# Substitutions in a minibinder against a DUF7673 domain-containing protein

The target was a DUF7673 domain-containing protein, and the sequence used may represent a single domain of it. Its binding site was largely helical, combining nonpolar side chains with charged residues and an adjoining loop.

Target sequence: MEDRVRFALEKLLNVAHGDTGQSRRVANFLLAWWNADVHGGFDLTDLADLDPEICEDIVTVFTFIAREETLSYPDAYKPEIVQIIRRWRPHVEID

Starting minibinder, 91 residues: NNSSAERAEERGRAERLLGIAERMARRVDDELRSGEIPDVPEARRYRRLGKSFLSQARRAQRLGQYQAAFQLAAQAVSNFLLALALKNPNQ

Here is the predicted structure of the unmutated complex.
Amino acid sequence: MEDRVRFALEKLLNVAHGDTGQSRRVANFLLAWWNADVHGGFDLTDLADLDPEICEDIVTVFTFIAREETLSYPDAYKPEIVQIIRRWRPHVEID
Amino acid sequence: NNSSAERAEERGRAERLLGIAERMARRVDDELRSGEIPDVPEARRYRRLGKSFLSQARRAQRLGQYQAAFQLAAQAVSNFLLALALKNPNQ
Repeated sequence: MEDRVRFALEKLLNVAHGDTGQSRRVANFLLAWWNADVHGGFDLTDLADLDPEICEDIVTVFTFIAREETLSYPDAYKPEIVQIIRRWRPHVEID
Repeated sequence: NNSSAERAEERGRAERLLGIAERMARRVDDELRSGEIPDVPEARRYRRLGKSFLSQARRAQRLGQYQAAFQLAAQAVSNFLLALALKNPNQ
């Protein structure tokens, strides 16, 4: 993962740990990537309710996901993802 | 209920999504030029469709049709993301 994508992902992870409507929408994006069958998908029209710099980070990460030669997940950030799951999907059991 | 506050909010959401679509259009053009997006019929089609929806969204916004402008801008965004998702054979 190149630095530009990693920086964008880390910024999104940081936003998702907050407690605002923007935090929730970013969490929806990250968790759709992590496991949409469990956590739900991401509504593209939510980009209208996110700050422009957050939208740019989402597009950067989306493009990385789409261009992967193999299916991959952000496993290096699993501890951060688990915290986001506990905050925004408290009913879901974490393995 | 179509209050002036609700209509202003609809206008604002449409403007923000239009701005996002316009930035994506420029990125698609740049990446076709640089070769990051393959220059294939599918890429040209997504770019063309995205720009057509963007043009329609701008017209709807000028006419005060903010919900229509918003939905058209969303379609532009979807097509530009499809263009950006295309894989170069050497990637």

All structures and binding outcomes described here were computed rather than measured. Each variant was made from the running best, initially the starting design, and compared with it.

## Helix 1 and the target's Arg67 and Val59

E31R reversed the charge of the binder's Glu31, which had formed a salt bridge with the target's Arg67. As modeled, the substitution appeared to impair binding, and it was not kept. The variant could not be placed reliably on the target, so its contacts were unknown, but replacing an attractive charge pair with neighboring arginines was a plausible cause.

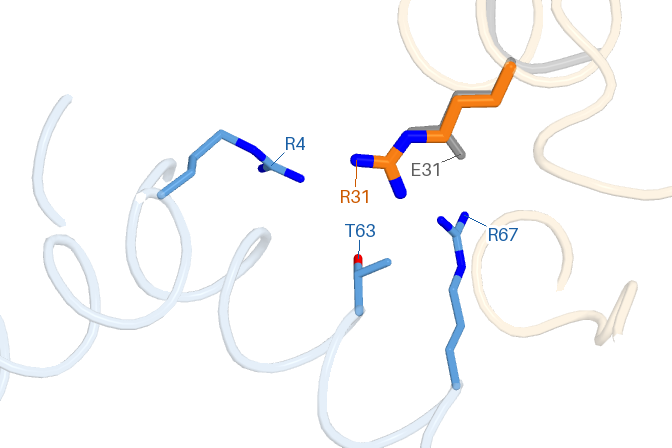
E31R overlaid on the earlier design's pose, with the old side chain in gray, the new one in orange and target residues Arg4, Thr63 and Arg67 in blue. Throughout, dashed lines are the polar contacts of just the one model drawn; only those that persist from model to model count as bonds in the text.

M24I replaced the binder's Met24, which had only grazed the target's Leu47 and Val59. It made for a far better predicted binder and became the running best. Ile24 rested against the target's Val59, as now did the binder's Leu81, while the binder's Ile20 and Arg23 reached the target's Pro52. The branched, less flexible isoleucine probably seated the helix better on this nonpolar surface.

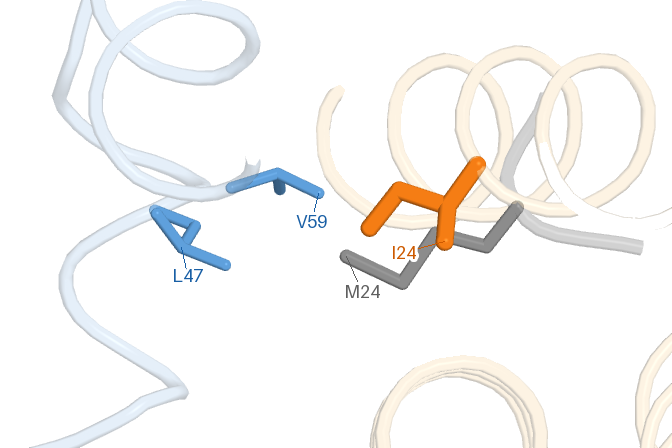
M24I with target residues Leu47 and Val59.

## Helix 3 and the loop beyond it

F70L removed the aromatic ring of the binder's Phe70, which had lain against the target's Thr45 and Ala48. With leucine at this helix 3 position, engagement was predicted to be enhanced, and the substitution was carried forward. Leu70 touched only Thr45. The binder's Arg13 gained a hydrogen bond to that residue's backbone and its Val77 met the target's Leu44, although helix 1 lost packing at the target's Ala48 and Pro52. The benefit may have come from a small repositioning of the binder.

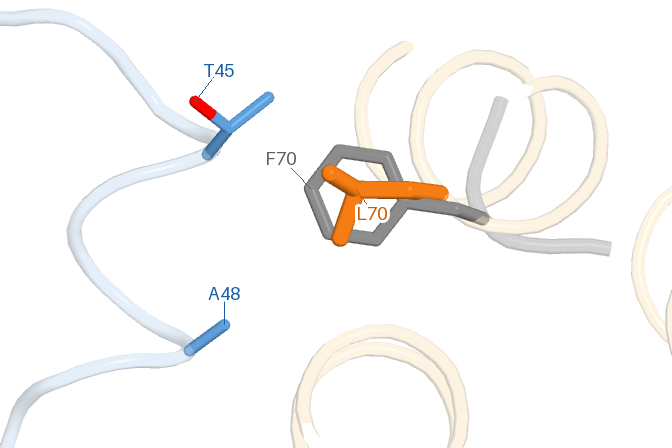
F70L with target residues Thr45 and Ala48.

L86V shortened the binder's Leu86, a loop residue in marginal contact with the target's Arg67. The variant's modeled grip was about as tight as before, and the running best stood. Val86 had no consistent partner, though the binder's Lys87 gained a hydrogen bond to the backbone of the target's Glu68. The side chain at position 86 seemed to contribute little.

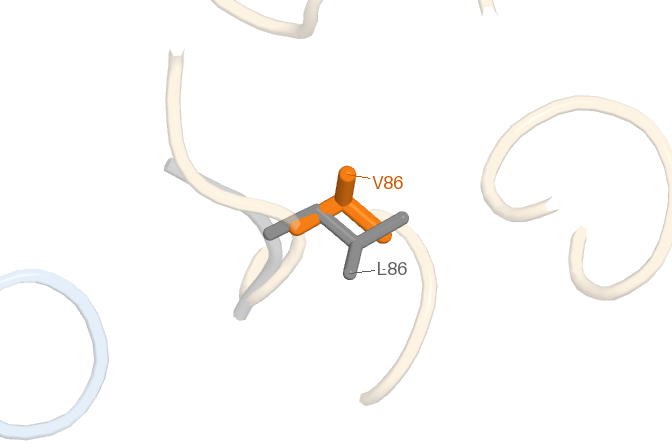
L86V, with no target residue near enough to be drawn.

## Positions around the target's Val59 and Arg67

I24M restored methionine in place of the binder's Ile24, which had rested against the target's Val59. In the model this severely impaired binding, and isoleucine was retained. Met24 made no stable contact, the binder's Ile20 left the target's Cys55, and the binder's Arg23 lost its salt bridge to the target's Glu56. Together with the earlier M24I result, this suggested that Ile24 anchored the surrounding stretch of helix 1.

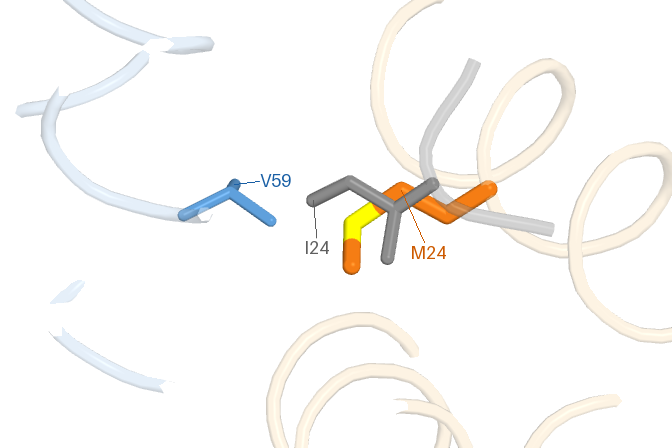
I24M with target residue Val59.

L84E introduced a negative charge at the binder's Leu84 in helix 3, whose backbone had formed a hydrogen bond with the target's Arg67. The result was a far worse predicted binder, which was set aside. Glu84 only brushed the target's Val59 and Thr63. New contacts appeared, including a salt bridge from the binder's Arg27 to the target's Glu56, but the binder's Ile20 and Ile24 parted from the target's Cys55 and Val59, respectively. A carboxylate is costly to shield from water and probably suited this partly nonpolar patch poorly.

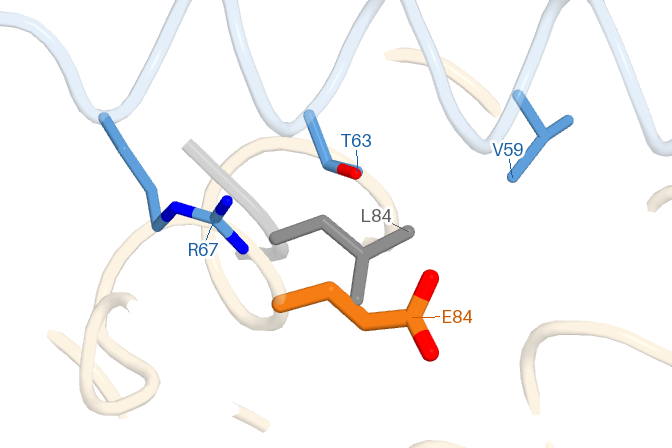
L84E with target residues Val59, Thr63 and Arg67.

## Both contact helices and the terminal loop

I20V, L70F and L86V were made together. The binder's Ile20 had contacted the target's Leu47 and Cys55, its Leu70 the target's Thr45, and its Leu86, faintly, the target's Arg67. With these substitutions, engagement was expected to be enhanced, and all three entered the running best.

Val20 kept only Leu47, while Phe70 and Val86 had the same partners as their predecessors. The binder's Arg13 gained a salt bridge to the target's Asp46, and its Leu17 and Arg23 met the target's Ala48 and Pro52, respectively. Contacts from the binder's Arg23 to the target's Glu56 and from its Val77 to the target's Leu44 were lost. Since L86V alone had been neutral and L70F undid an earlier gain, a closer fit allowed by the smaller Val20 was plausible, but no variant isolated it.

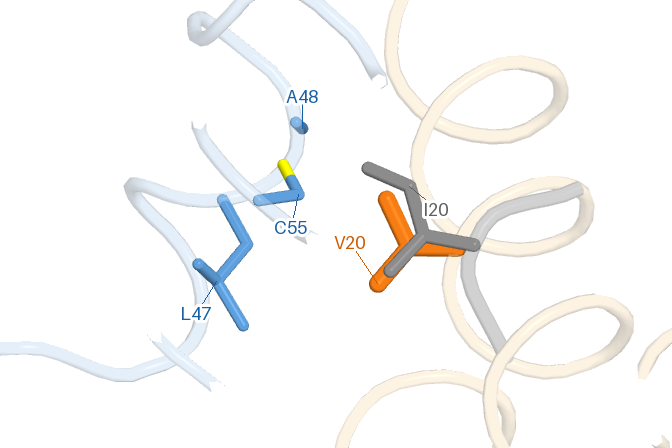
I20V with target residues Leu47, Ala48 and Cys55.

Another variant combined R13M, L84F and Q91K. In helix 1, the binder's Arg13 had formed salt bridges with the target's Asp46 and Asp49 and a hydrogen bond to its Thr45 backbone. The binder's Leu84 backbone had bonded to the target's Arg67, and its terminal Gln91 had skimmed the target's Glu69. The predicted grip was looser than before, and the set was dropped. Met13 scarcely reached the target's Ala48, and Lys91 had no lasting contact. Phe84 kept the backbone bond and leaned on the target's Val59 and Thr63, while the binder's Leu81 and Ala85 lost the target's Val59 and Phe62, respectively. Either the missing salt bridges or crowding by the ring could have contributed.

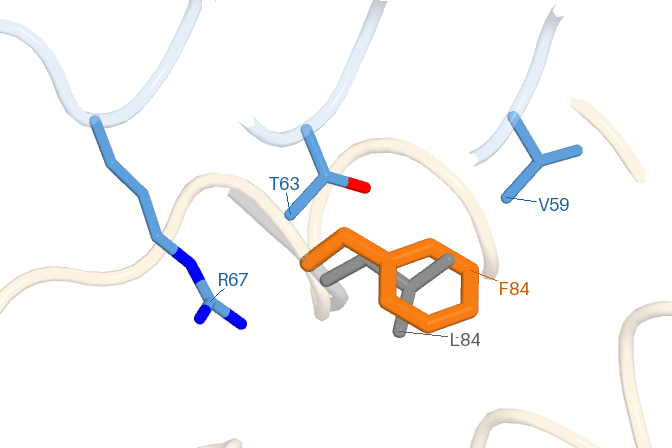
L84F with target residues Val59, Thr63 and Arg67.

R13Y, V77Y and Q91Y placed tyrosines at three binder positions. Arg13 had engaged the target's Thr45, Asp46 and Asp49, whereas Val77 and Gln91 had lightly touched the target's Leu47 and Glu69, respectively. When modeled, the combination appeared to impair binding greatly, and it was not adopted. No dependable bound arrangement emerged. Lost charge pairing at position 13 and excess bulk at position 77 were possible causes that could not be separated.

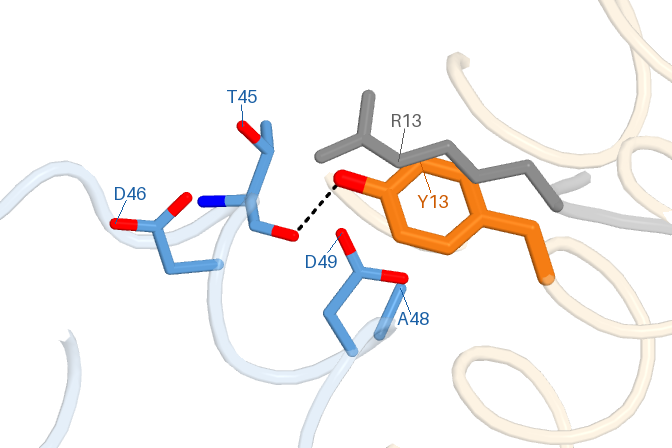
R13Y with target residues Thr45, Asp46, Ala48 and Asp49.

## The region near the target's Thr60 and Arg4

R27W replaced the binder's Arg27 in helix 1, which had lain across the target's Val59 and Thr60, hydrogen bonded to Thr60 and sat near the positive charge of the target's Arg4. Tryptophan made for an essentially unchanged predicted binder and was not kept. Trp27 covered the target's Glu56, Val59 and Thr60. Its broad surface and the relief of charge repulsion may have offset the lost hydrogen bond.

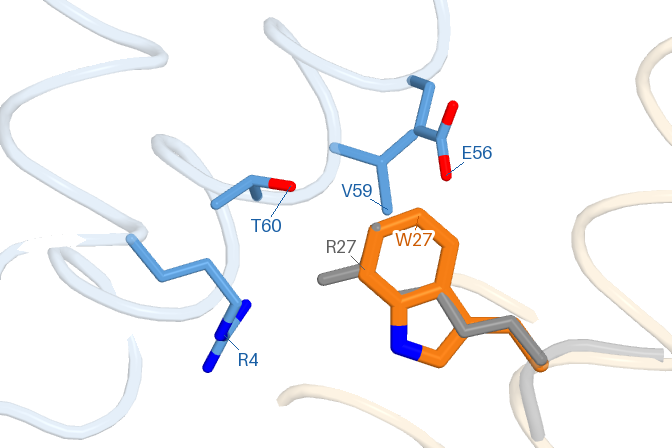
R27W with target residues Arg4, Glu56, Val59 and Thr60.

R27T put a short polar side chain in place of the same arginine, which had reached the target's Val59 and Thr60. Engagement was predicted to be preserved, and the running best stayed. Thr27 made no persistent contact with the target. Since large and small replacements fared alike, position 27 probably added little net binding despite its place in the interface.

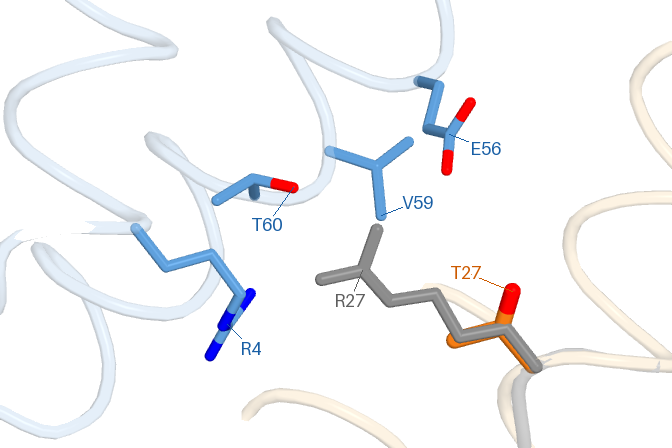
R27T with target residues Arg4, Glu56, Val59 and Thr60.

R27L, E31Y and S78I were then combined. The binder's Arg27 had contacted the target's Val59 and Thr60, its Glu31 had paired with the target's Arg67, and its Ser78 in helix 3 had just reached the target's Leu44. The computed grip was far looser, and the variant was discarded. Leu27 retained Val59, Ile78 remained marginal, and Tyr31 traded the salt bridge for a hydrogen bond to the target's Arg4 and contact with its Thr63. The binder's Arg13 also lost its bonds to the target's Thr45 and Asp46. A need for Glu31 would agree with the E31R result, although the effect could not be assigned to one substitution.

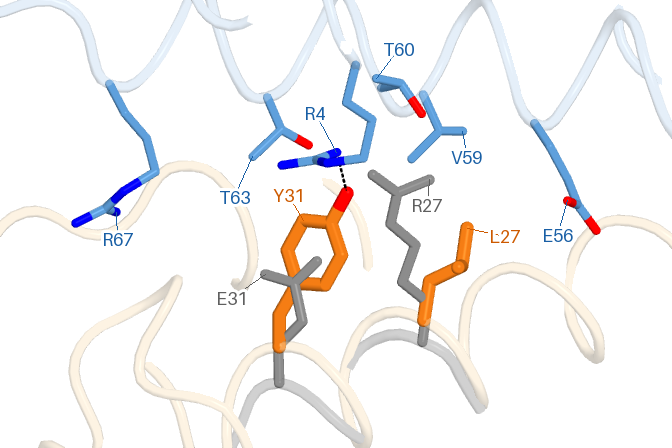
R27L and E31Y with target residues Arg4, Glu56, Val59, Thr60, Thr63 and Arg67.

## The C-terminal part of helix 3 and its loop

P89E changed the binder's Pro89, a loop residue without a regular target partner. The modeled substitution appeared to leave binding unaffected and was not carried forward. Glu89 likewise made no sustained contact, which probably explained the tolerance of added charge and flexibility.

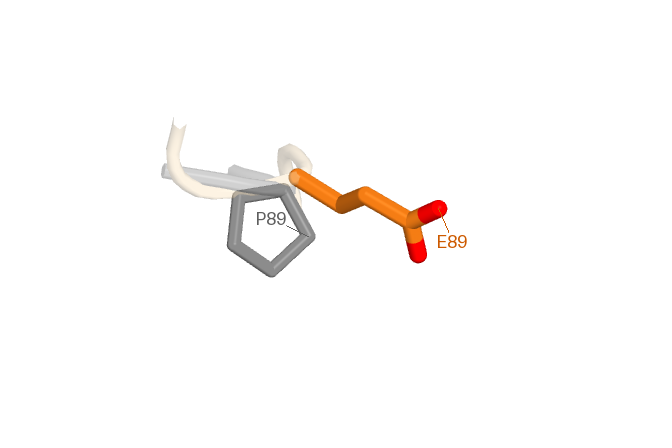
P89E, with no target residue close enough to show.

L81Y enlarged the binder's Leu81, which had nestled among the target's Leu44, Val59 and Phe62. This yielded a far worse predicted binder, so leucine stayed. Tyr81 kept those partners and added the target's Leu47, but the binder's Arg13 lost its salt bridge to the target's Asp46 and its Arg27 lost packing against the target's Thr60. The larger ring and polar hydroxyl likely fitted this hydrophobic patch poorly, despite touching more of it.

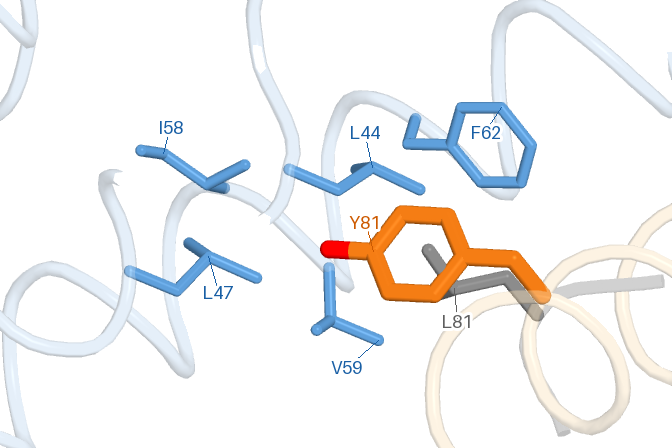
L81Y with target residues Leu44, Leu47, Ile58, Val59 and Phe62.

L84Y placed a ring at the binder's Leu84, whose main chain had bonded to the target's Arg67. With tyrosine there, engagement was expected to be strongly impaired, and the running best was unchanged. Tyr84 lay against the target's Thr63 and Arg67 without that hydrogen bond. The binder's Arg27 gained bonds to the target's Glu56, but its Ala85 left the target's Phe62 and its Arg13 left the target's Asp46. The Phe84 variant had lost the same Ala85 contact, suggesting that aromatic bulk displaced the end of helix 3.

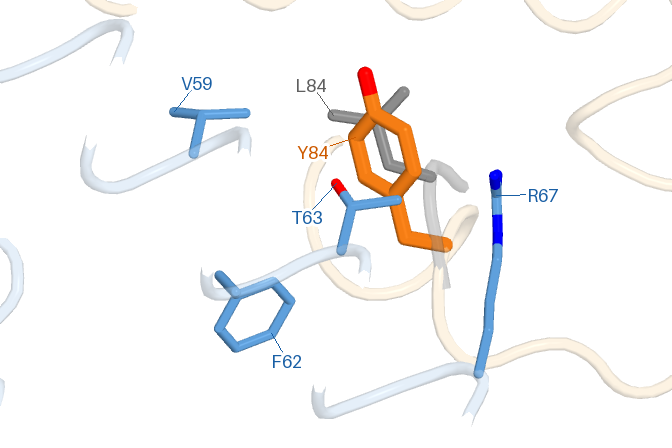
L84Y with target residues Val59, Phe62, Thr63 and Arg67.

Q91Y, this time alone, replaced the binder's Gln91, which had made slight contact with the target's Glu69. The predicted grip was neither appreciably tighter nor looser, and glutamine was retained. Tyr91 found no steady partner, suggesting that the earlier triple tyrosine variant had suffered from R13Y, V77Y or both.

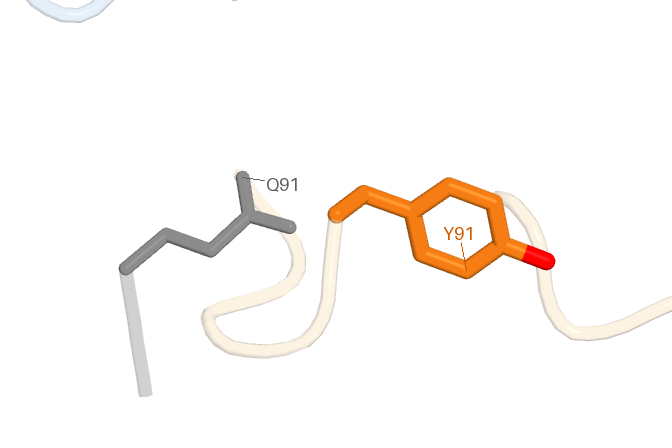
Q91Y, with the old binder overlaid on the new pose and no target residue near enough to be drawn.

## The whole interface

The best design overall came from the I20V, L70F and L86V variant. Because L70F restored the original residue, it differed from the start by I20V, M24I and L86V. It was predicted to bind far better than the starting design, with a confidently modeled interface.

Final sequence: NNSSAERAEERGRAERLLGVAERIARRVDDELRSGEIPDVPEARRYRRLGKSFLSQARRAQRLGQYQAAFQLAAQAVSNFLLALAVKNPNQ

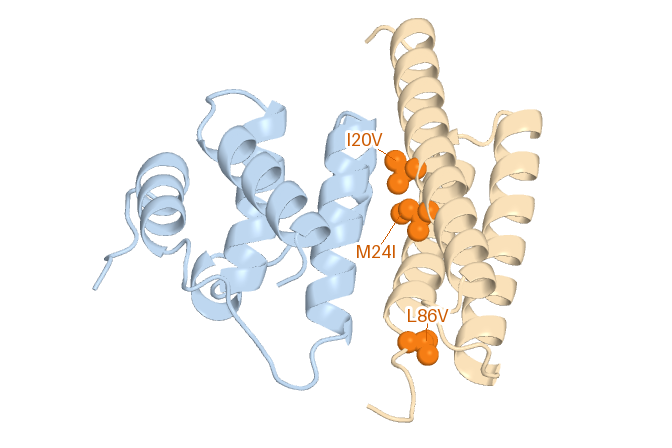
The final complex, with the target in pale blue, the binder in pale orange and the side chains that differ from the start as orange spheres.

The predictions favored a center of moderately sized aliphatic side chains on the binder: Ile24 against the target's Val59, Leu81 against its Leu44, Val59 and Phe62, and Val20 against its Leu47. Leucine was also preferred at binder position 84, where the backbone bonded to the target's Arg67. Around this center they favored complementary charges, with the binder's Arg13 facing the target's Asp46 and Asp49, its Arg16 (never varied) also facing Asp49, and its Glu31 facing the target's Arg67.

Binder positions 27, 86, 89 and 91 tolerated the single substitutions tried, and both leucine and phenylalanine at position 70 appeared in improved designs. The predictions argued against methionine at 24, tyrosine at 81, glutamate or tyrosine at 84 and charge reversal at 31. They also disfavored removing the binder's Arg13, although that was tested only in combinations.